# Fitting a minibinder to a DUF411 protein

How can a helical binder grip a surface made mostly of loops? This site on the DUF411 domain-containing protein from Oceanobacter mixes greasy methionines and valines with charged side chains and exposed backbone. A partner must cover the nonpolar parts while compensating polar groups for the water they lose.

Every structure and effect described here comes from computational prediction, and none has been confirmed by experiment.

Target sequence: MIKRAAFLLIATLAGGQAALAQETLTQKTQAPNTQAQTQEQSDLVVYKDPNCGCCTDWVKHVEQSGLNLDVRMSANMGEVKQFYGISPQLRSCHTAVSAAGYVFEGHVPAKLVQQFLANPPAGGHGLTVPAMPVGSPGMEVGDKFMPYQVLQLNNDGSVEVYASIDKQADQY

Starting minibinder, 84 residues: DYIRELYADFMFALEYRDFEKIIEAFYDYVENSDDPYAKELAKLLEKAEKELKKNGGKYEEFSKDLVDAINFFQQFFMEYFMSQ

Predicted starting complex, target first:
């Protein structure tokens, strides 16, 4: 009688969209001069829509962690995401790219960006937080928080869970 | 920000299967917005409420018309936050 509710709660939002990401990681290259931009003052290049407020809040979160960002406005975020091989089901509002070409899609906690950059997993291409989970960095609404997963994008097109964020405080 | 608060309320109502709060979020948007999304959501909500009344208003399962309204509203939020 009660078991159906438990399955529905597990499947509702956090994990269901990640299963379709395997096809997007075969496309990597033709970045807009990411290799030529290995300047000492920029850890990430961040592409965002000019009007995206939650993207701006995320940028502030990451800058407060000590990373240097080169924020670039794009009128066509779809082309940016296609160029970096991010399937539609794994997309969020902004796309950040490191000098080494690692991709950070959406509201990834700054500490996990730093952790990934310090010790990239073998075969890893980057991290994504699909959509805009309530309470994720840049999407804060007071104390309201919905647990979410940070997903690892792999060069072979597979996707796996990198971290689970169960409490709002754990992401800072 | 009104849309951030509405989004949070809606997503929590879905998680807890709080039918009354889901409907409240729909009406909050419909009554405070005058855009094509609000107009389409109003149509979907009307269908869902008629179906609910026919079925005695039980909260054990979401009807198809209610699920359609929920999916439409989720698409609105995705497009809003992606500035699309």

Each step mutates the reference, meaning the best design so far. Target residues are identified as such; all others belong to the binder.

## Step 1

Ala8, in helix 1, lies against target Val134 and Val141, while Phe77, in helix 4, grazes target Met132. Does tyrosine in place of Ala8, with arginine in place of Phe77, make a weaker binder?

Result: No, predicted binding is about the same, and the reference stays. The binder sits differently, with Tyr8 brushing target Pro88 and Arg77 brushing target Gln89, Pro130 and Ala131. Tyrosine may be too large for the original arrangement.

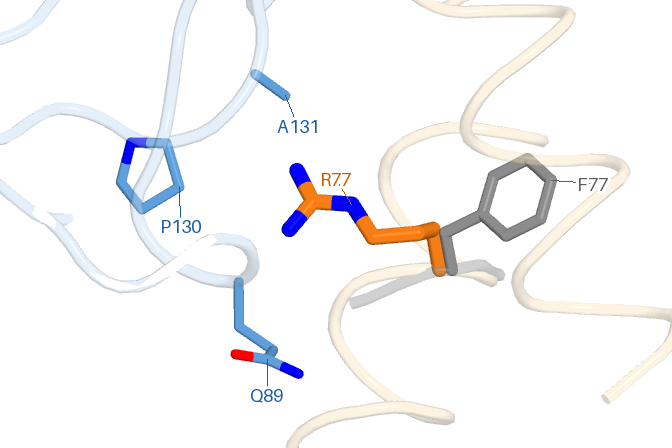
Arginine (orange) in place of Phe77 (gray) near target Gln89, Pro130 and Ala131 (blue), with the old binder overlaid on the new pose. Only one of the repeated predictions is pictured each time, with dashes for its possible hydrogen bonds; a bond that most other predictions lack is treated as absent in the text.

## Step 2

Glu5 touches target Val141 and forms a salt bridge with target Lys144; Glu15 rests on target Met146. What happens to predicted affinity with tyrosine in place of Glu5 and aspartate in place of Glu15?

Result: It falls sharply, and neither mutation is kept. The variant cannot be placed reliably. Losing the charge pair or shortening the reach to target Met146 could be responsible.

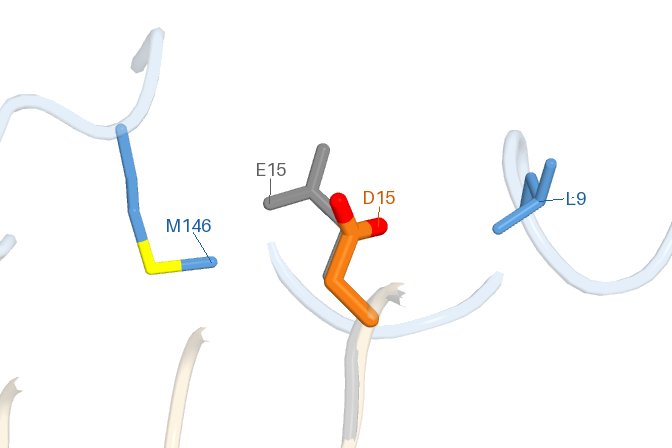
Aspartate in place of Glu15, overlaid on the earlier pose, with target Leu9 and Met146.

## Step 3

Met82 contacts target Ser92, Cys93 and Met132, and Glu5 pairs with target Lys144. Does a variant with phenylalanine in place of Glu5 and serine in place of Met82 retain less affinity than the reference?

Result: Yes, it is predicted to retain far less and is dropped. Its position is uncertain, but phenylalanine cannot form a salt bridge and serine offers little nonpolar surface, so either might contribute.

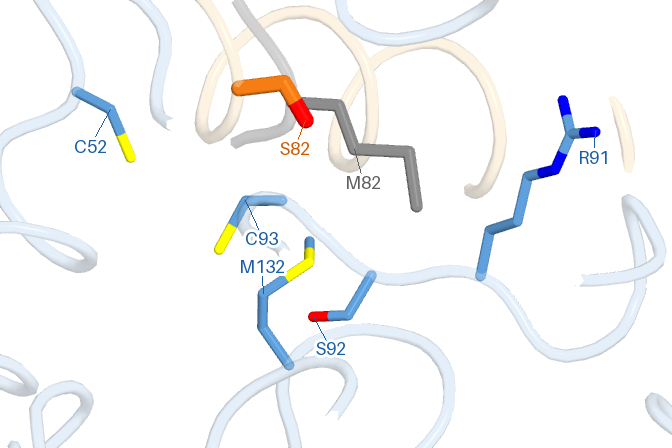
Serine in place of Met82, near target Ser92, Cys93 and Met132.

## Step 4

Arg4 touches target Cys54, pairs with target Asp57 and hydrogen-bonds to the backbone of target Gly138. Phe12 covers target Lys144, Phe145 and Met146. Is tyrosine in place of Arg4, with leucine in place of Phe12, likely to harm binding?

Result: Yes, the predicted harm is large, and the reference stands. No dependable complex emerges. The cost could lie in losing arginine's polar contacts, accommodating a rigid ring there, or shrinking residue 12.

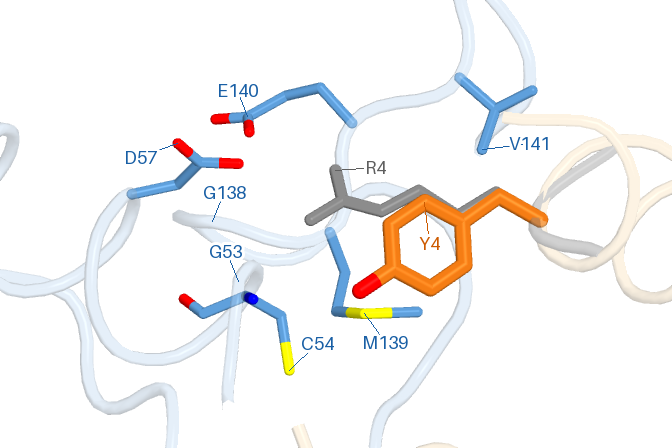
Tyrosine in place of Arg4, overlaid on the earlier pose, near target Cys54, Asp57 and Gly138.

## Step 5

The ring of Phe12 lies along the target loop from Lys144 to Met146. How would tyrosine in place of Phe12 change the interaction?

Result: It is predicted to weaken it greatly, and the variant is set aside. Only a hydroxyl is added, and without a trustworthy pose there are no contacts to explain the drop.

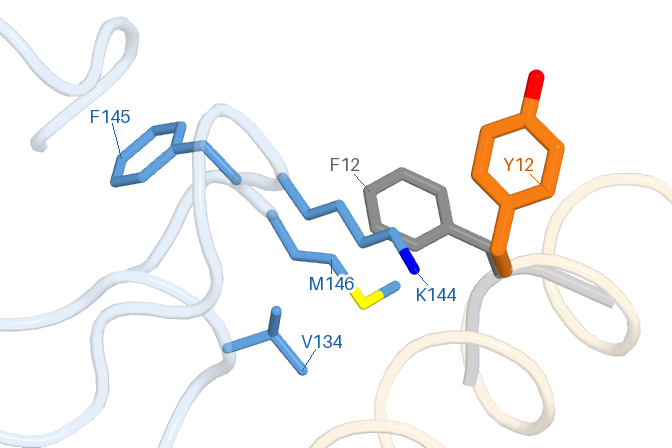
Tyrosine in place of Phe12, overlaid on the earlier pose, beside target Lys144, Phe145 and Met146.

## Step 6

Ala8 meets target Val134 and Val141, whereas Arg17, in a loop, has no lasting target contact. Does glutamine in place of Ala8, with valine in place of Arg17, make a weaker binder?

Result: Yes, a far weaker one by prediction, so both are discarded. The binding geometry is unresolved. Glutamine may crowd the target's valines, though an effect of the loop mutation cannot be excluded.

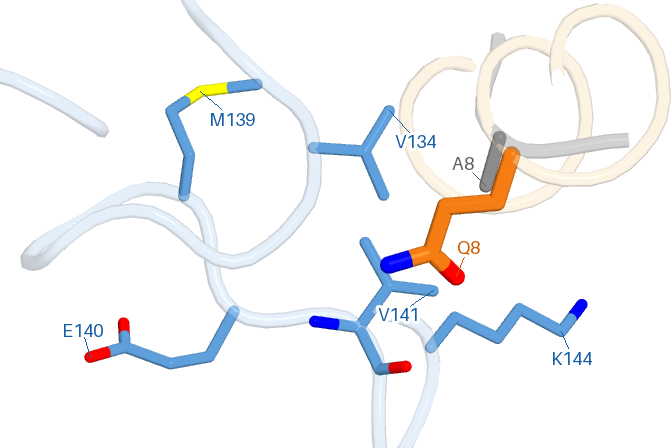
Glutamine in place of Ala8, overlaid on the earlier pose, near target Val134 and Val141.

## Step 7

Phe12 leans on target Lys144, Phe145 and Met146, while the terminal Gln84 makes no consistent contact. How does predicted affinity respond to tyrosine in place of Phe12 and histidine in place of Gln84?

Result: It rises greatly, and this variant becomes the reference. Tyr12 hydrogen-bonds to the backbone of target Phe145, and the His84 backbone bonds to that of target Gly53. Comparison with step 5 shows that His84 makes the difference when Tyr12 is present. It may anchor the binder's end, although a backbone bond does not explain why histidine suits.

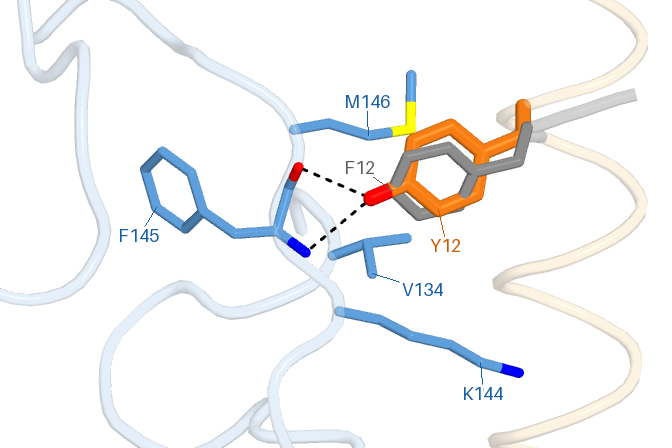
Tyrosine in place of Phe12, with target Val134, Lys144, Phe145 and Met146.

## Step 8

Ser83, at the end of helix 4, skims target Asp49, Asn51 and Cys52. Does the variant with threonine in place of Ser83 retain less affinity?

Result: No, it is predicted to hold more, and Thr83 joins the reference. It makes the same light contacts, which leaves the gain unexplained.

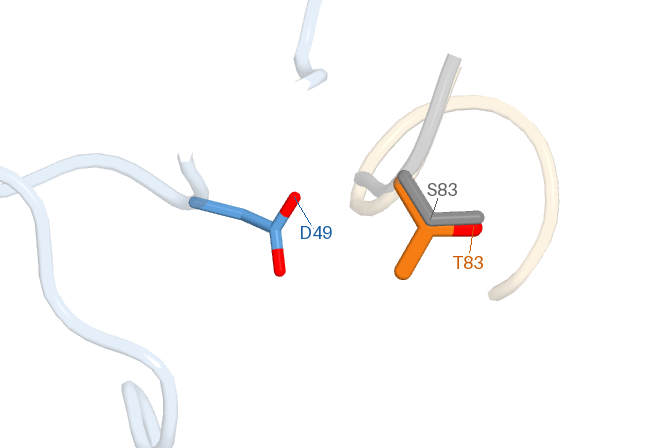
Threonine in place of Ser83, beside target Asp49.

## Step 9

Phe81, in helix 4, presses against target Met132 and Met139. Is methionine in place of Phe81 likely to be harmful?

Result: Yes, predicted binding suffers badly, so Phe81 stays. Met81 reaches the same methionines, but Arg4 loses a hydrogen bond to the backbone of target Glu140, and Glu5 leaves target Val141. A rigid ring may seat the whole binder better than a flexible chain does.

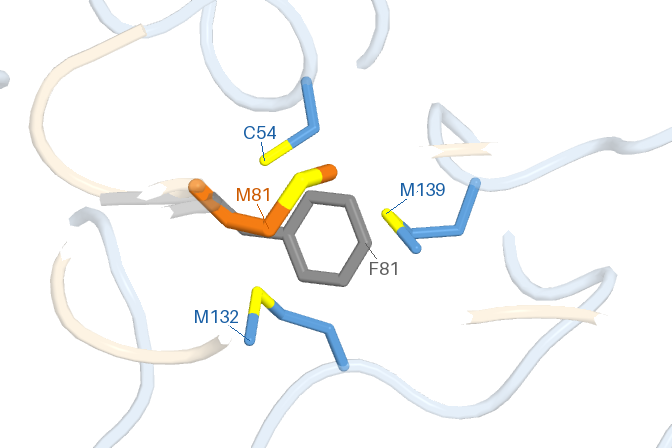
Methionine in place of Phe81, with target Cys54, Met132 and Met139.

## Step 10

Leu45, in helix 3, has no regular target contact; Met78, in helix 4, touches target Ala131 and Met132. How would valine in place of Leu45 and phenylalanine in place of Met78 change the interaction?

Result: They are predicted to strengthen it, and both are carried forward. Phe78 keeps the old partners and adds target Arg91 and Ser92, while Val45 stays out of the interface. The broader ring is a plausible cause, but neither mutation is tested alone.

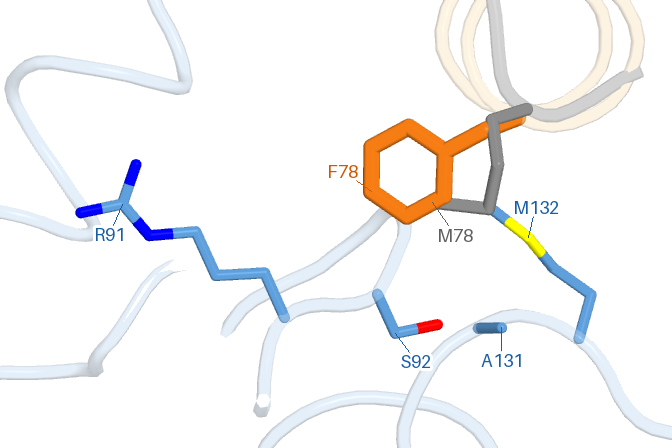
Phenylalanine in place of Met78, with target Arg91, Ser92, Ala131 and Met132.

## Step 11

Phe78 spans target Arg91, Ser92, Ala131 and Met132, and Phe81 covers target Met132 and Met139. Does histidine in place of Phe78, with methionine in place of Phe81, make a weaker binder?

Result: Yes, modelled binding is much weaker, and both phenylalanines remain. His78 misses target Arg91 and Ser92, while Met81 keeps both methionine contacts. Tyr12 gains packing against target Phe145, but Arg4 loses its bonds to target Gly138 and Glu140. Given step 9, Met81 could account for the drop, leaving histidine's share unclear.

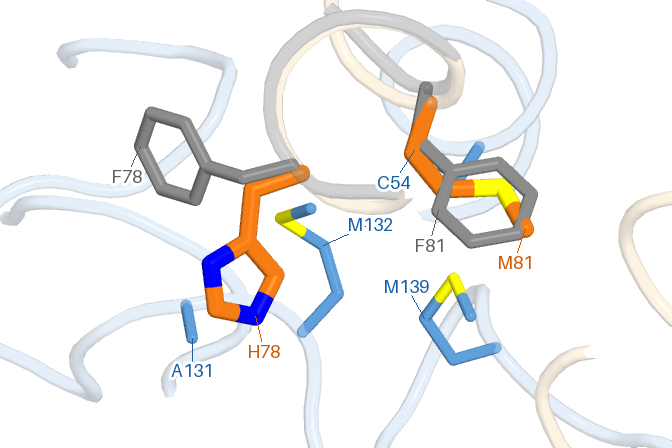
Histidine in place of Phe78 and methionine in place of Phe81 near target Ala131, Met132 and Met139, with the old binder overlaid on the new pose.

## Step 12

Arg4 pairs with target Asp57 and bonds to the target backbone at Gly138 and Glu140. Tyr12 touches target Lys144 and Met146 and bonds to target Phe145. What happens to predicted affinity with methionine in place of Arg4 and phenylalanine in place of Tyr12?

Result: It holds roughly steady, and the reference is unchanged. Met4 settles against target Met139 and Val141, Phe12 covers target Lys144 to Met146, and Met82 picks up target Met77. Nonpolar contact may offset the lost polar bonds.

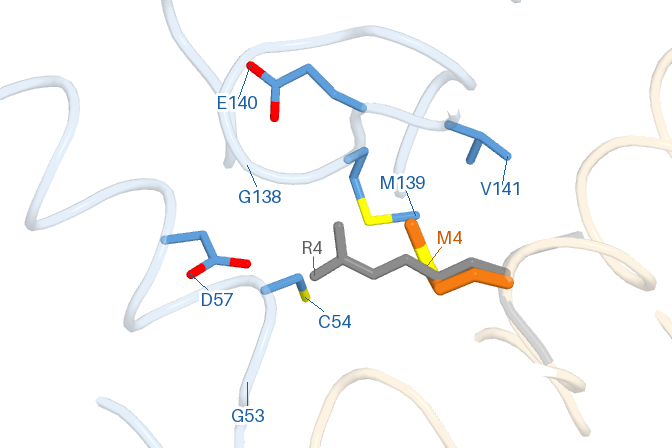
Methionine in place of Arg4, near target Asp57, Met139 and Val141.

## Step 13

Again Arg4 starts out paired with target Asp57, and Tyr12 bonded to target Phe145. Does a variant with methionine in place of Arg4 and leucine in place of Tyr12 retain less affinity?

Result: No, predicted affinity is similar, and the reference stays. Met4 and Met82 make the contacts gained in step 12. Leu12 touches target Lys144 and Met146, though Glu15 loses the latter. A ring at position 12 seems dispensable in this setting.

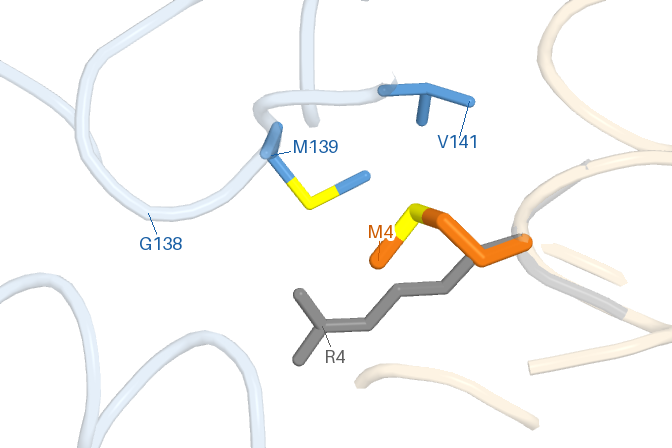
Methionine in place of Arg4 near target Gly138, Met139 and Val141, with the old binder overlaid on the new pose.

## Step 14

Glu5 engages target Val141 and Lys144, and Phe81 sits on target Met132 and Met139. Is arginine in place of Glu5, with leucine in place of Phe81, likely to harm binding?

Result: Yes, the computed loss is large, and neither is kept. Arg5 finds no stable partner, and Leu81 reaches only target Met132. Arg4 gains contact with target Cys54 but loses its bond to target Glu140, and Tyr12 loses its bond to target Phe145. Both the charge reversal near a lysine and the smaller side chain at position 81 could contribute.

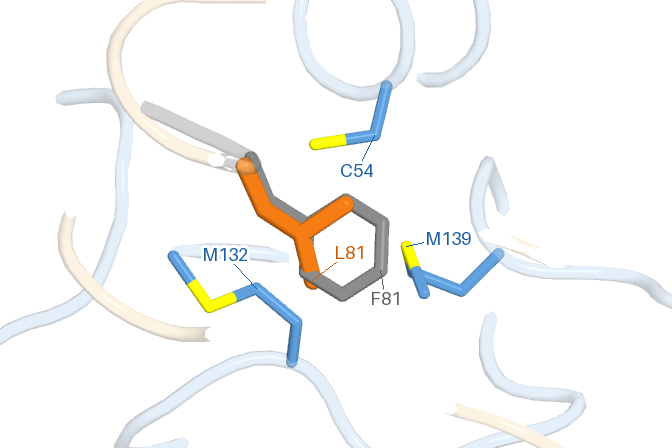
Leucine in place of Phe81, with target Cys54, Met132 and Met139.

## Step 15

Tyr7, in helix 1, nestles among target Met132, Val134 and Met139, hydrogen-bonding to the backbone of the first. Met82 touches target Cys93. How would leucine in place of Tyr7 and leucine in place of Met82 change the interaction?

Result: They are predicted to weaken it severely, and neither is adopted. No reliable placement is found. Leucine cannot supply tyrosine's hydrogen bond, and its branched shape may also fit position 82 poorly.

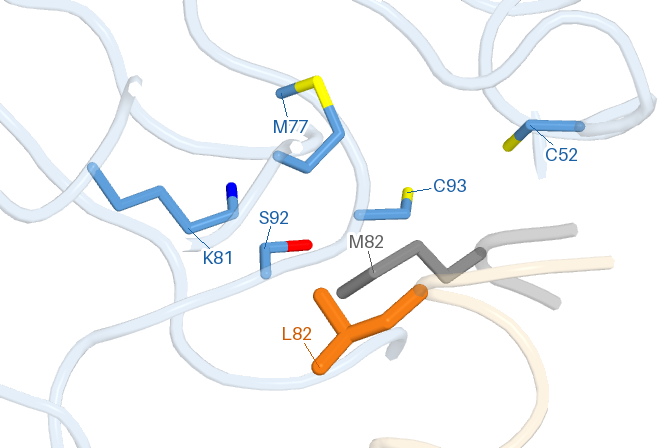
Leucine in place of Met82, near target Met77, Ser92 and Cys93.

## What this target wants

The best design comes from step 10 and is predicted to bind far better than the start. It carries Tyr12, Val45, Phe78, Thr83 and His84.

Final sequence: DYIRELYADFMYALEYRDFEKIIEAFYDYVENSDDPYAKELAKLVEKAEKELKKNGGKYEEFSKDLVDAINFFQQFFFEYFMTH

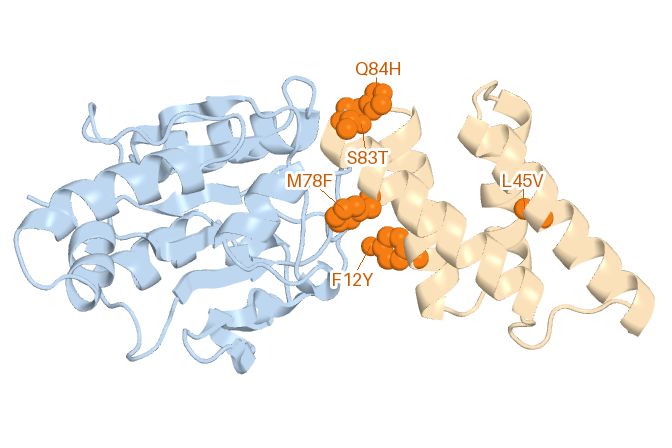
The final complex, with the target pale blue, the binder pale orange and the side chains that differ from the start as orange spheres.

The predictions favor two helices covering the target's methionines and valines, with polar bonds around them. On helix 4, they prefer phenylalanine at position 81, over target Met132 and Met139, and probably at 78 too. Met82, Thr83 and His84 extend the interface to target Cys93, Asp49 and Gly53, respectively.

On helix 1, the favored design sets Tyr7, a small Ala8 and Met11 against target Val134, with acidic Glu5 and Asp9 beside target Lys144. Positions 4 and 12 allow alternatives: arginine with tyrosine bonds to the target backbone, while methionine with phenylalanine or leucine fares about as well through nonpolar contact.

The predictions argue most directly against methionine at position 81 and against Tyr12 without His84. Replacing Glu5, Tyr7 or Met82, or enlarging Ala8, also looks risky, though that evidence comes only from paired mutations.